# Side-chain substitutions in a nanobody against an Amycolatopsis protein

The target is a polyketide cyclase/dehydrase and lipid transport protein from Amycolatopsis, or possibly one domain of it.

Target sequence: MSDIRRISPTEWVVYRGERFPAEITLPDRAELRRKGAAAVTVPITELDEWYSIRTWGTFLEHEFEVVDERDGRYSLFMMSGDGKWAERVWAEPEAHPEVAFQRMDRMTFVAVAPKHMVTGFREVRSDILPSYVARLKETDES

Starting nanobody, numbered sequentially along the chain: QVQLQESGGGLVQAGGSLRLSCAASGNTDSIYYMGWYRQAPGKEREFVAAIFWSGSTIYADSVKGRFTISRDNAKNTVYLQMNSLKPEDTAVYYCASNFGNYWGQGTQVTVSS

Here is the predicted structure of the unmutated complex.
Amino acid sequence: MSDIRRISPTEWVVYRGERFPAEITLPDRAELRRKGAAAVTVPITELDEWYSIRTWGTFLEHEFEVVDERDGRYSLFMMSGDGKWAERVWAEPEAHPEVAFQRMDRMTFVAVAPKHMVTGFREVRSDILPSYVARLKETDES
Amino acid sequence: QVQLQESGGGLVQAGGSLRLSCAASGNTDSIYYMGWYRQAPGKEREFVAAIFWSGSTIYADSVKGRFTISRDNAKNTVYLQMNSLKPEDTAVYYCASNFGNYWGQGTQVTVSS
Repeated sequence: MSDIRRISPTEWVVYRGERFPAEITLPDRAELRRKGAAAVTVPITELDEWYSIRTWGTFLEHEFEVVDERDGRYSLFMMSGDGKWAERVWAEPEAHPEVAFQRMDRMTFVAVAPKHMVTGFREVRSDILPSYVARLKETDES
Repeated sequence: QVQLQESGGGLVQAGGSLRLSCAASGNTDSIYYMGWYRQAPGKEREFVAAIFWSGSTIYADSVKGRFTISRDNAKNTVYLQMNSLKPEDTAVYYCASNFGNYWGQGTQVTVSS
């Protein structure tokens, strides 16, 4: 059974118990947007949480981040890819005529592929706020 | 069949901001993503940021938190807001779409100390 997923947003903040898509302006601000209202800007240190949810999937025996979905296709991203694997796959574009591949730079790859070619979905939550607070405490103690 | 036109480059002092624009024309319905690359003298071209059809964005680690990519669908235009600029951000910035086949001419960004 194929696993169809809708992707977005990838980062979230929680302010006074309410969750928002993250809009962070470093070094110290977050914007909070509700539909139909003006944005509210708060200090990052006043957030309850700041975390990411990133979706990963397996495409052609390698793991990609699943970053978008359109017209029955996923957009797949790999920033620190296996260069040897990528060179082998993209040396033979005729093997997968329904897939569009792009090497964006030496280690960064994008593919747009039919949904059925992507399996093994997993979501990864990463808490960002504790690391941010820890770096501020290091600066204050210097 | 897609044309890309960049603008907004220039000279700015460290800590400053610039906003780059990339206007797309032609068969824009075929675009799955648009993005920015940069190339400094003597270095390989590197990825900066991309925005996908749904509005999802990705950033290189070196610019995350300082640069923001956005899109105005009515104008078929993508923007790169560059804040907290550093001398190492100095490069020619290129707009690109789908599979490297559509590239702009490049716009110079120079960040002085």

All structures and binding changes described here are computed predictions, not measurements.

## Ile31→Gln/Tyr32→Arg/Tyr33→Arg

Under Ile31→Gln/Tyr32→Arg/Tyr33→Arg, the predicted interface becomes far weaker. In the template, the best design so far, these CDR1 residues all engage the target: the Ile31 backbone hydrogen-bonds to Arg70, Tyr32 lies against Arg70 and Val112, and Tyr33 covers Val110 and hydrogen-bonds to Gln102. The variant cannot be placed reliably. Positive charges may suit neither the target's valines nor its Arg70.

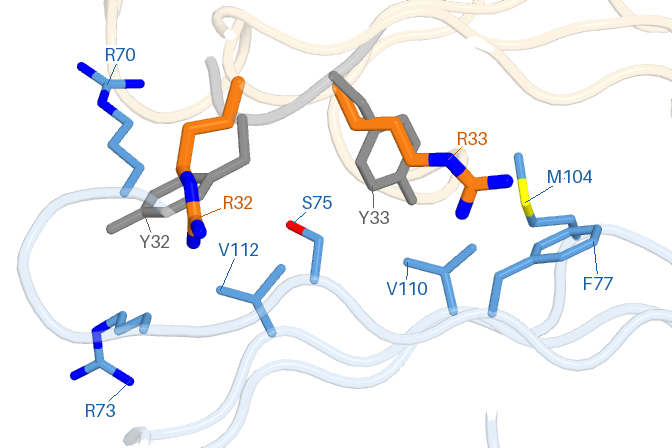
Tyr32→Arg/Tyr33→Arg laid onto the template pose near target Arg70, Val110 and Val112, with old side chains gray, new ones orange and target residues blue. These views use one predicted model apiece and draw its polar contacts as dashes; some don't hold up in repeat predictions, and the text doesn't count them.

## Tyr33→His/Phe52→Tyr/Ser54→Tyr

The variant Tyr33→His/Phe52→Tyr/Ser54→Tyr gives a large loss of predicted affinity. In the template's CDR2, Phe52 rests on target Val67, Asp68 and Ser75, while Ser54 hydrogen-bonds to Asp68 through both backbone and side chain. No dependable pose emerges. A bulky ring at 54 may crowd the target, but the accompanying substitutions could also be responsible.

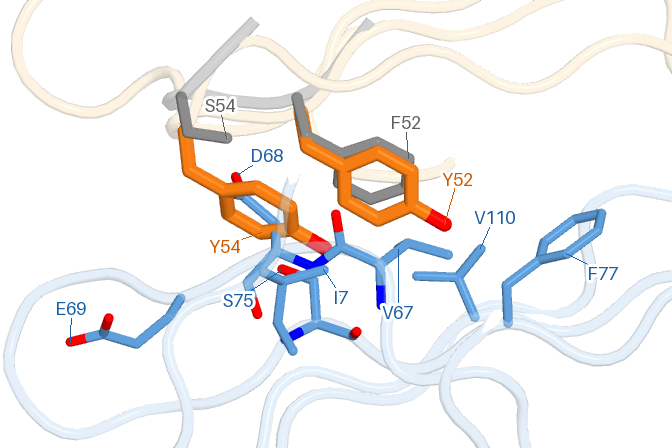
Phe52→Tyr/Ser54→Tyr laid onto the template pose near target Val67, Asp68 and Ser75.

## Phe52→Ile

Following Phe52→Ile, the binder is expected to hold the target far less tightly. This substitution alone leaves the binding geometry uncertain. Isoleucine is hydrophobic, but it is smaller and branches close to the backbone, so it probably cannot cover target Val67, Asp68 and Ser75 as a flat ring does.

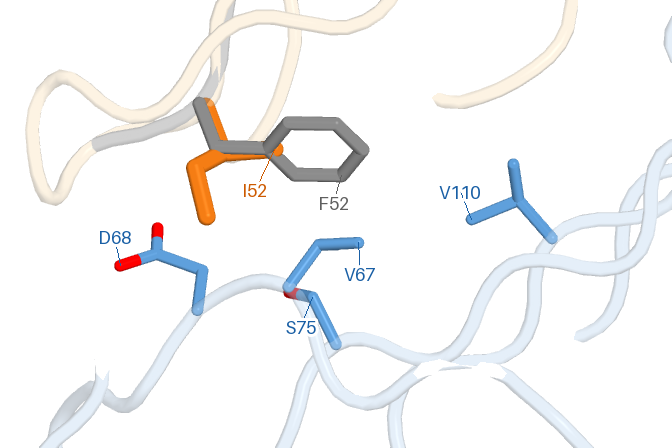
Phe52→Ile laid onto the template pose beside target Val67, Asp68, Ser75 and Val110.

## Phe52→Leu/Ser54→Arg/Asn98→Arg

The next design carries Phe52→Leu/Ser54→Arg/Asn98→Arg, and predicted binding declines steeply. The ring at 52 is gone again, and long cations replace Ser54, the partner of target Asp68, and Asn98, which only grazes target Gln102. Arginine could in principle pair with Asp68, but no trustworthy pose supports this.

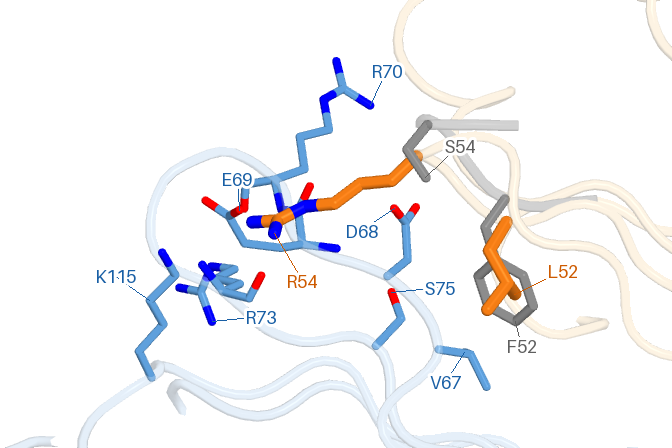
Phe52→Leu/Ser54→Arg laid onto the template pose near target Val67, Asp68 and Arg70.

## Phe52→Ile/Ser56→Gly/Gly100→Lys

Computation places Phe52→Ile/Ser56→Gly/Gly100→Lys far below the template, without a settled pose. Glycine removes the hydroxyl with which binder Ser56 bonds to the backbone of target Val67, while Gly100 has no stable contact to lose. Because Phe52→Ile is so costly alone, little can be inferred about the other substitutions.

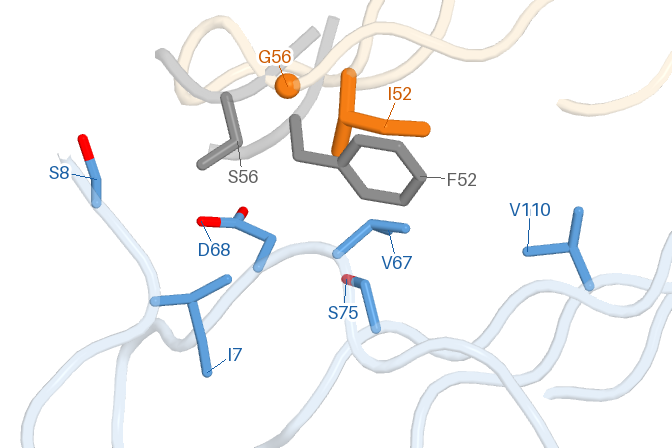
Phe52→Ile/Ser56→Gly beside target Val67, Asp68 and Ser75.

## Tyr32→Arg/Tyr33→Trp/Ser54→Leu

In the Tyr32→Arg/Tyr33→Trp/Ser54→Leu variant, the modelled association is weaker than in the template, and its geometry is unresolved. Leucine cannot reproduce the serine's side-chain hydrogen bond to target Asp68, and Arg32 puts a positive charge where tyrosine lay against target Arg70. Either may contribute, as may the larger ring at 33.

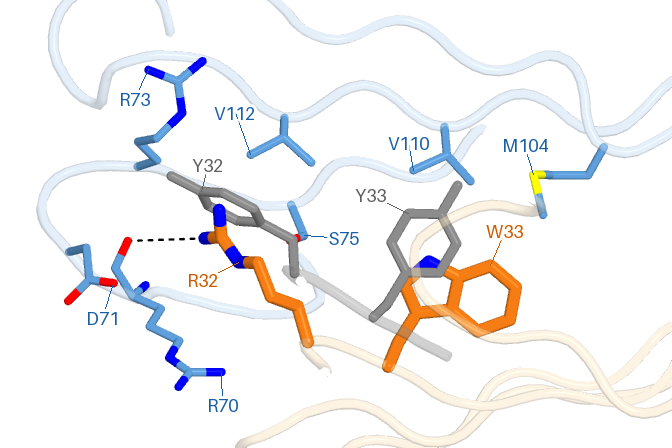
Tyr32→Arg/Tyr33→Trp near target Arg70, Met104, Val110 and Val112.

## Asp29→Tyr/Trp53→Asp/Phe99→His

Under Asp29→Tyr/Trp53→Asp/Phe99→His, the predicted interface weakens greatly, and the binder finds no convincing position. In the template, the Asp29 backbone and the Trp53 ring meet target Arg70, while Phe99 in CDR3 covers target Ala100, Gln102 and Val112. Trading both large hydrophobic rings for smaller, polar groups plausibly costs too much packing.

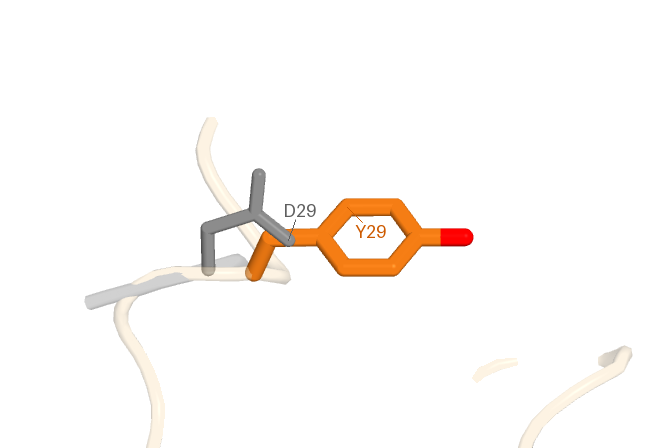
Asp29→Tyr laid onto the template pose, with no target residue close enough to be drawn.

## Tyr33→Asn/Phe52→Trp/Ile58→Asn

The variant Tyr33→Asn/Phe52→Trp/Ile58→Asn brings a gain in predicted affinity and becomes the template. Trp52 keeps the phenylalanine's contacts and extends to target Phe77 and Val110. Asn58 gives up packing on target Val67 but stays against Phe77 and hydrogen-bonds to Glu65.

CDR1 loosens: Asn33 makes no lasting contact, Ile31 releases target Arg70, and Tyr32 leaves Val112. Binder Ser54 exchanges its side-chain bond to Asp68 for one to the Val67 backbone. The broader ring and the new bond to Glu65 probably outweigh these losses, although neither is tested alone.

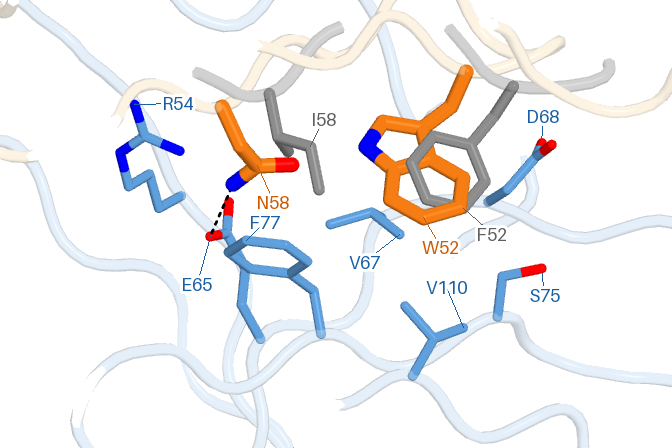
Phe52→Trp/Ile58→Asn among target Glu65, Val67, Phe77 and Val110.

## Tyr32→Glu/Gly55→Ser/Gly100→His

Following Tyr32→Glu/Gly55→Ser/Gly100→His, the binder is predicted to bind about as tightly as the template, which is retained. Glu32 only brushes target Asp68 and Arg70, forming no salt bridge, and Ser55 loses the glycine's faint contact with target Pro9 and Thr10. His100 lies against target Met104 and hydrogen-bonds to the Arg103 backbone. Gains and losses may cancel.

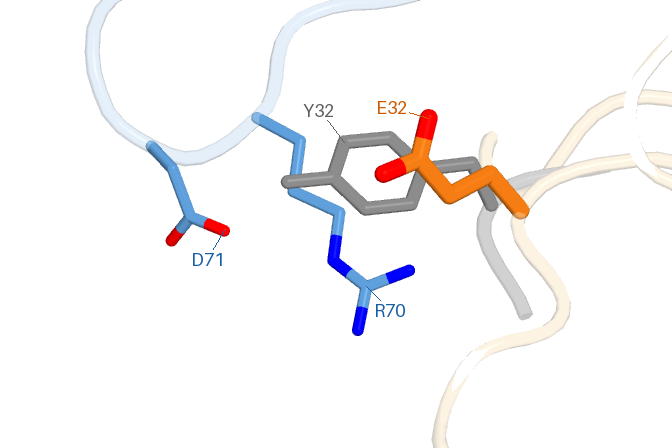
Tyr32→Glu near target Arg70 and Asp71.

## Asn58→Pro

The single substitution Asn58→Pro causes a sharp decline in predicted binding. Proline still touches target Phe77 but cannot hydrogen-bond to Glu65. Binder Trp52 also loses target Val110, and Trp53 loses its backbone bond to Asp68 and its packing on Arg70. Since isoleucine also lacks the Glu65 bond yet supports the starting pose, proline's constrained backbone may be distorting CDR2 as well.

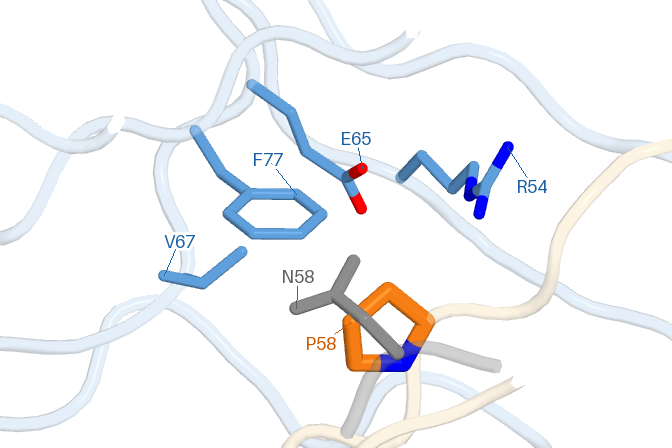
Asn58→Pro near target Glu65, Val67 and Phe77.

## Asn33→Tyr/Trp53→Arg/Ser56→Asn

The model ranks Asn33→Tyr/Trp53→Arg/Ser56→Asn above the template, and all three substitutions are carried forward. The restored Tyr33 covers target Val110. Asn56 keeps the bond to the target's Val67 backbone, and its longer amide side chain also hydrogen-bonds to the backbone and side chain of Thr10. Binder Tyr32 moves from target Arg70 to Val112.

Arg53 loses the tryptophan's contacts with target Asp68 and lies against Arg70 despite their like charges. It may simply be tolerated while positions 33 and 56 supply the gain.

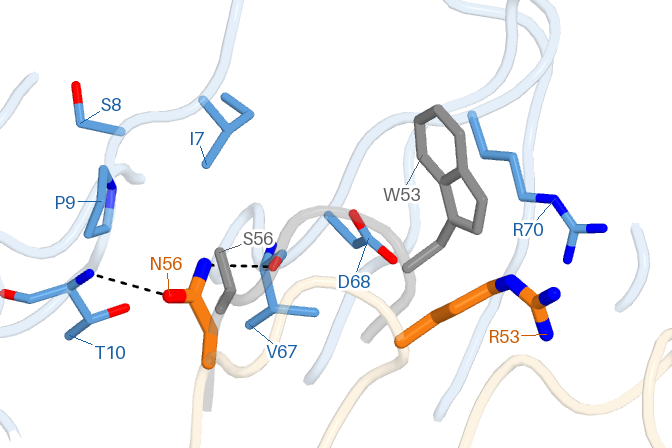
Trp53→Arg/Ser56→Asn near target Thr10, Val67, Asp68 and Arg70.

## Phe99→Leu

In the Phe99→Leu variant, predicted binding is about as strong as in the template, which keeps Phe99. Leucine retains target Ala100, Gln102 and Val110 but no longer reaches Ala111 or Val112. This patch apparently accepts a sizeable hydrophobic side chain without requiring a ring.

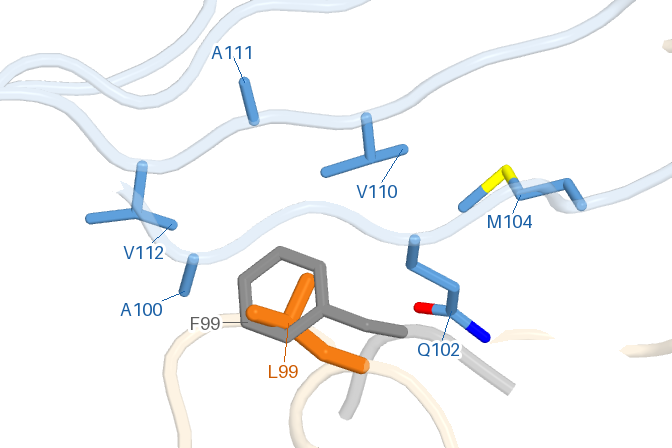
Phe99→Leu beside target Ala100, Gln102, Val110, Ala111 and Val112.

## Trp52→Met/Asn56→Leu/Gly100→Val

Under Trp52→Met/Asn56→Leu/Gly100→Val, the computed interface becomes much weaker, and no clear pose remains. Flexible methionine replaces the ring spanning target Val67, Ser75, Phe77 and Val110. Leucine resembles asparagine in size but cannot make its side-chain bonds to target Thr10 and Val67. Both are plausible causes, and valine may also restrict the CDR3 backbone.

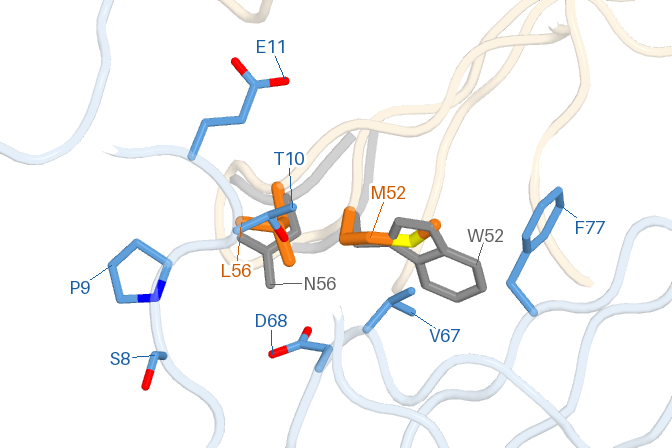
Trp52→Met/Asn56→Leu laid onto the template pose near target Thr10, Val67 and Phe77.

## Ser54→Gly

The variant Ser54→Gly leaves predicted affinity essentially unchanged, and Ser54 stays. Glycine loses the bond to the target's Val67 backbone and the packing on Asp68, but preserves its own backbone bond to Asp68. The hydroxyl therefore seems dispensable in this template.

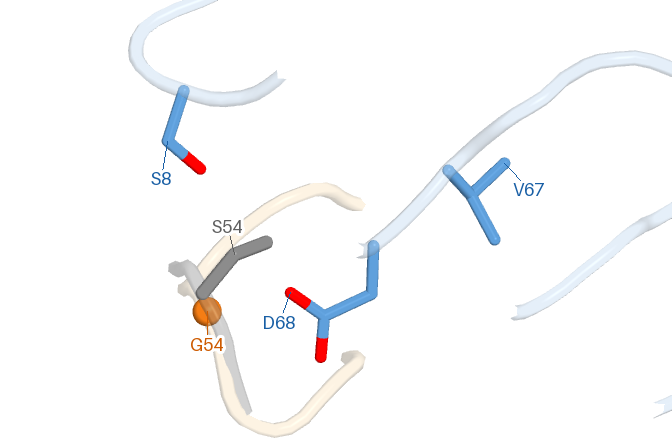
Ser54→Gly near target Ser8, Val67 and Asp68.

## Asn98→Ser

Following Asn98→Ser, the binder is expected to bind more tightly, and this design becomes the template. Asn98 has no persistent contact, and serine only skims target Gln102 and Val110, so the benefit appears indirect. Binder Tyr33 now reaches target Phe77, Phe99 reaches target Phe101, and the backbone of binder Asn101 bonds to Gln102, although Asp29 releases Arg70. The smaller side chain may let the neighboring loops settle closer.

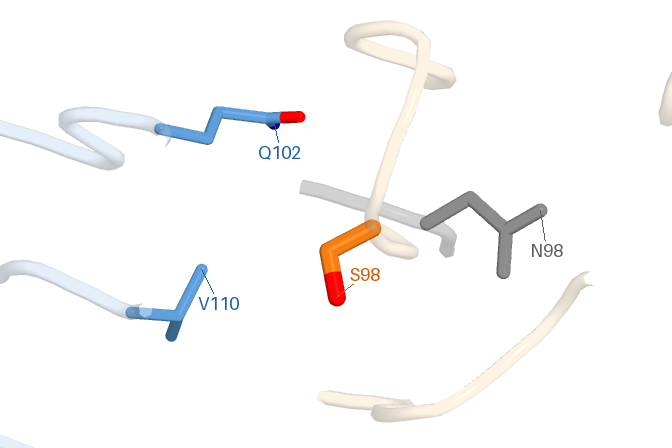
Asn98→Ser near target Gln102 and Val110.

## Tyr32→Leu/Phe99→Gly/Gly100→Leu

With Tyr32→Leu/Phe99→Gly/Gly100→Leu, predicted binding declines. Leu32 preserves the contact with target Val112, but Gly99 abandons nearly all of the phenylalanine's packing. The backbone bonds from binder positions 100 and 101 to target Gln102 disappear, as does that from Ser54 to Asp68. Leucine at 100 barely reaches the target, so it apparently cannot replace the bulk removed from 99.

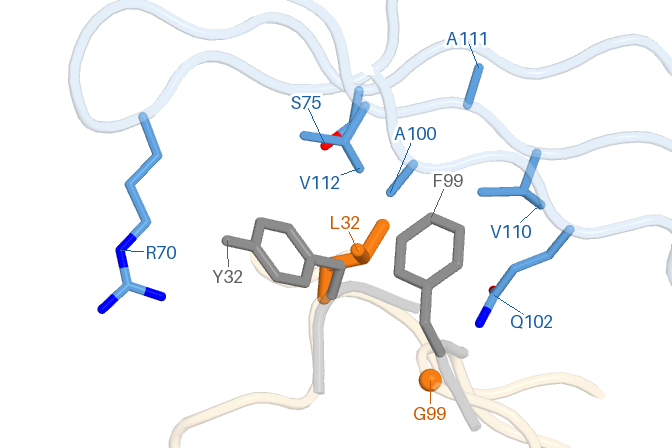
Tyr32→Leu/Phe99→Gly near target Ala100, Gln102, Val110 and Val112.

## Arg53→Glu/Phe99→Leu/Asn101→Gln

The prediction puts Arg53→Glu/Phe99→Leu/Asn101→Gln roughly level with the template, which stays in place. Glu53 forms a salt bridge with target Arg70 and a backbone bond to Asp68, but brings its own charge close to that aspartate. Leu99 covers only target Val110 and Val112, Gln101 loses the bond to Gln102, and binder Tyr33 slips off Phe77 and Val110. These losses may offset any benefit from the salt bridge.

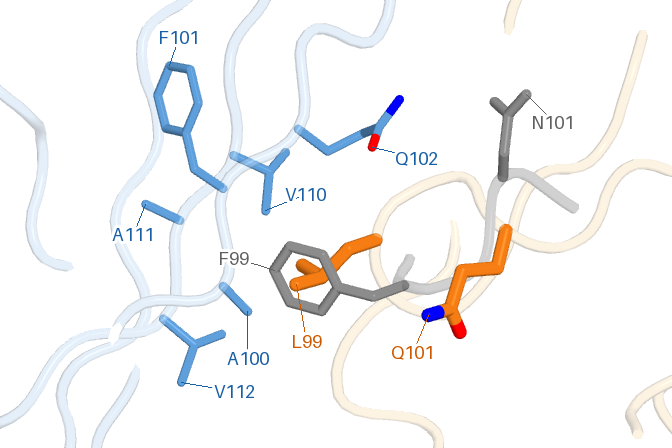
Phe99→Leu/Asn101→Gln near target Gln102, Val110 and Val112.

## Trp52→Tyr/Arg53→Glu/Asn56→Phe

In the Trp52→Tyr/Arg53→Glu/Asn56→Phe variant, modelled binding is far weaker than in the template, with no credible pose. Glu53 is accommodated in the preceding design, so suspicion falls on the other substitutions. Tyr52 offers a smaller ring with a polar tip to the target's Val67 and Phe77, and Phe56 cannot form the amide's bonds to Thr10.

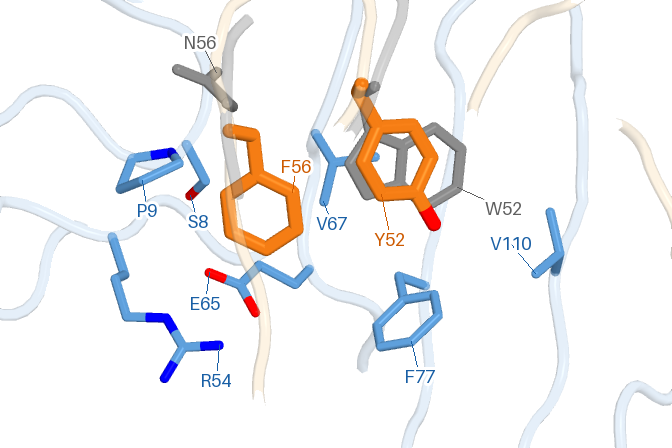
Trp52→Tyr/Asn56→Phe laid onto the template pose near target Pro9, Val67, Phe77 and Val110.

## What the target asks of a binder

The best design carries Phe52→Trp/Trp53→Arg/Ser56→Asn/Ile58→Asn/Asn98→Ser, with Tyr33 restored. Its predicted binding is far better than that of the starting nanobody, and its modelled interface is moderately confident.

Final sequence: QVQLQESGGGLVQAGGSLRLSCAASGNTDSIYYMGWYRQAPGKEREFVAAIWRSGNTNYADSVKGRFTISRDNAKNTVYLQMNSLKPEDTAVYYCASSFGNYWGQGTQVTVSS

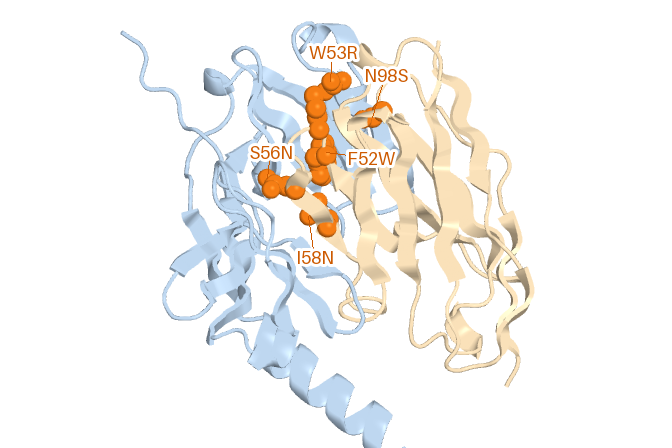
The final complex, with the target pale blue, the binder pale orange and side chains that differ from the start as orange spheres.

The predictions favor hydrophobic cover over the target's strands, bordered by hydrogen bonds. Binder position 52 calls for a broad aromatic ring, with tryptophan spanning target Val67, Ser75, Phe77 and Val110 in the best design. Position 99 suits phenylalanine or leucine near target Val110, and Tyr33 adds packing, although it is not indispensable. The unaltered framework also contributes: Phe47 rests on target Phe77, Met79 and Thr108, Tyr37 and Trp103 meet Met104, and Glu44 pairs with Arg106.

Around this core, the favored designs have asparagine at 56 and 58, bonding to target Thr10 and Glu65, and a small residue at 54, whose backbone meets Asp68. Serine is preferred to asparagine at 98. Position 53, between the target's oppositely charged Asp68 and Arg70, can accommodate either arginine or glutamate.

The clearest substitutions to avoid are isoleucine at 52 and proline at 58, each predicted to be very costly alone. Leucine, methionine or tyrosine at 52, arginine at 32, bulky residues at 54, hydrophobic residues at 56, and glycine or histidine at 99 occur only in designs with weaker predicted binding, though always alongside other substitutions.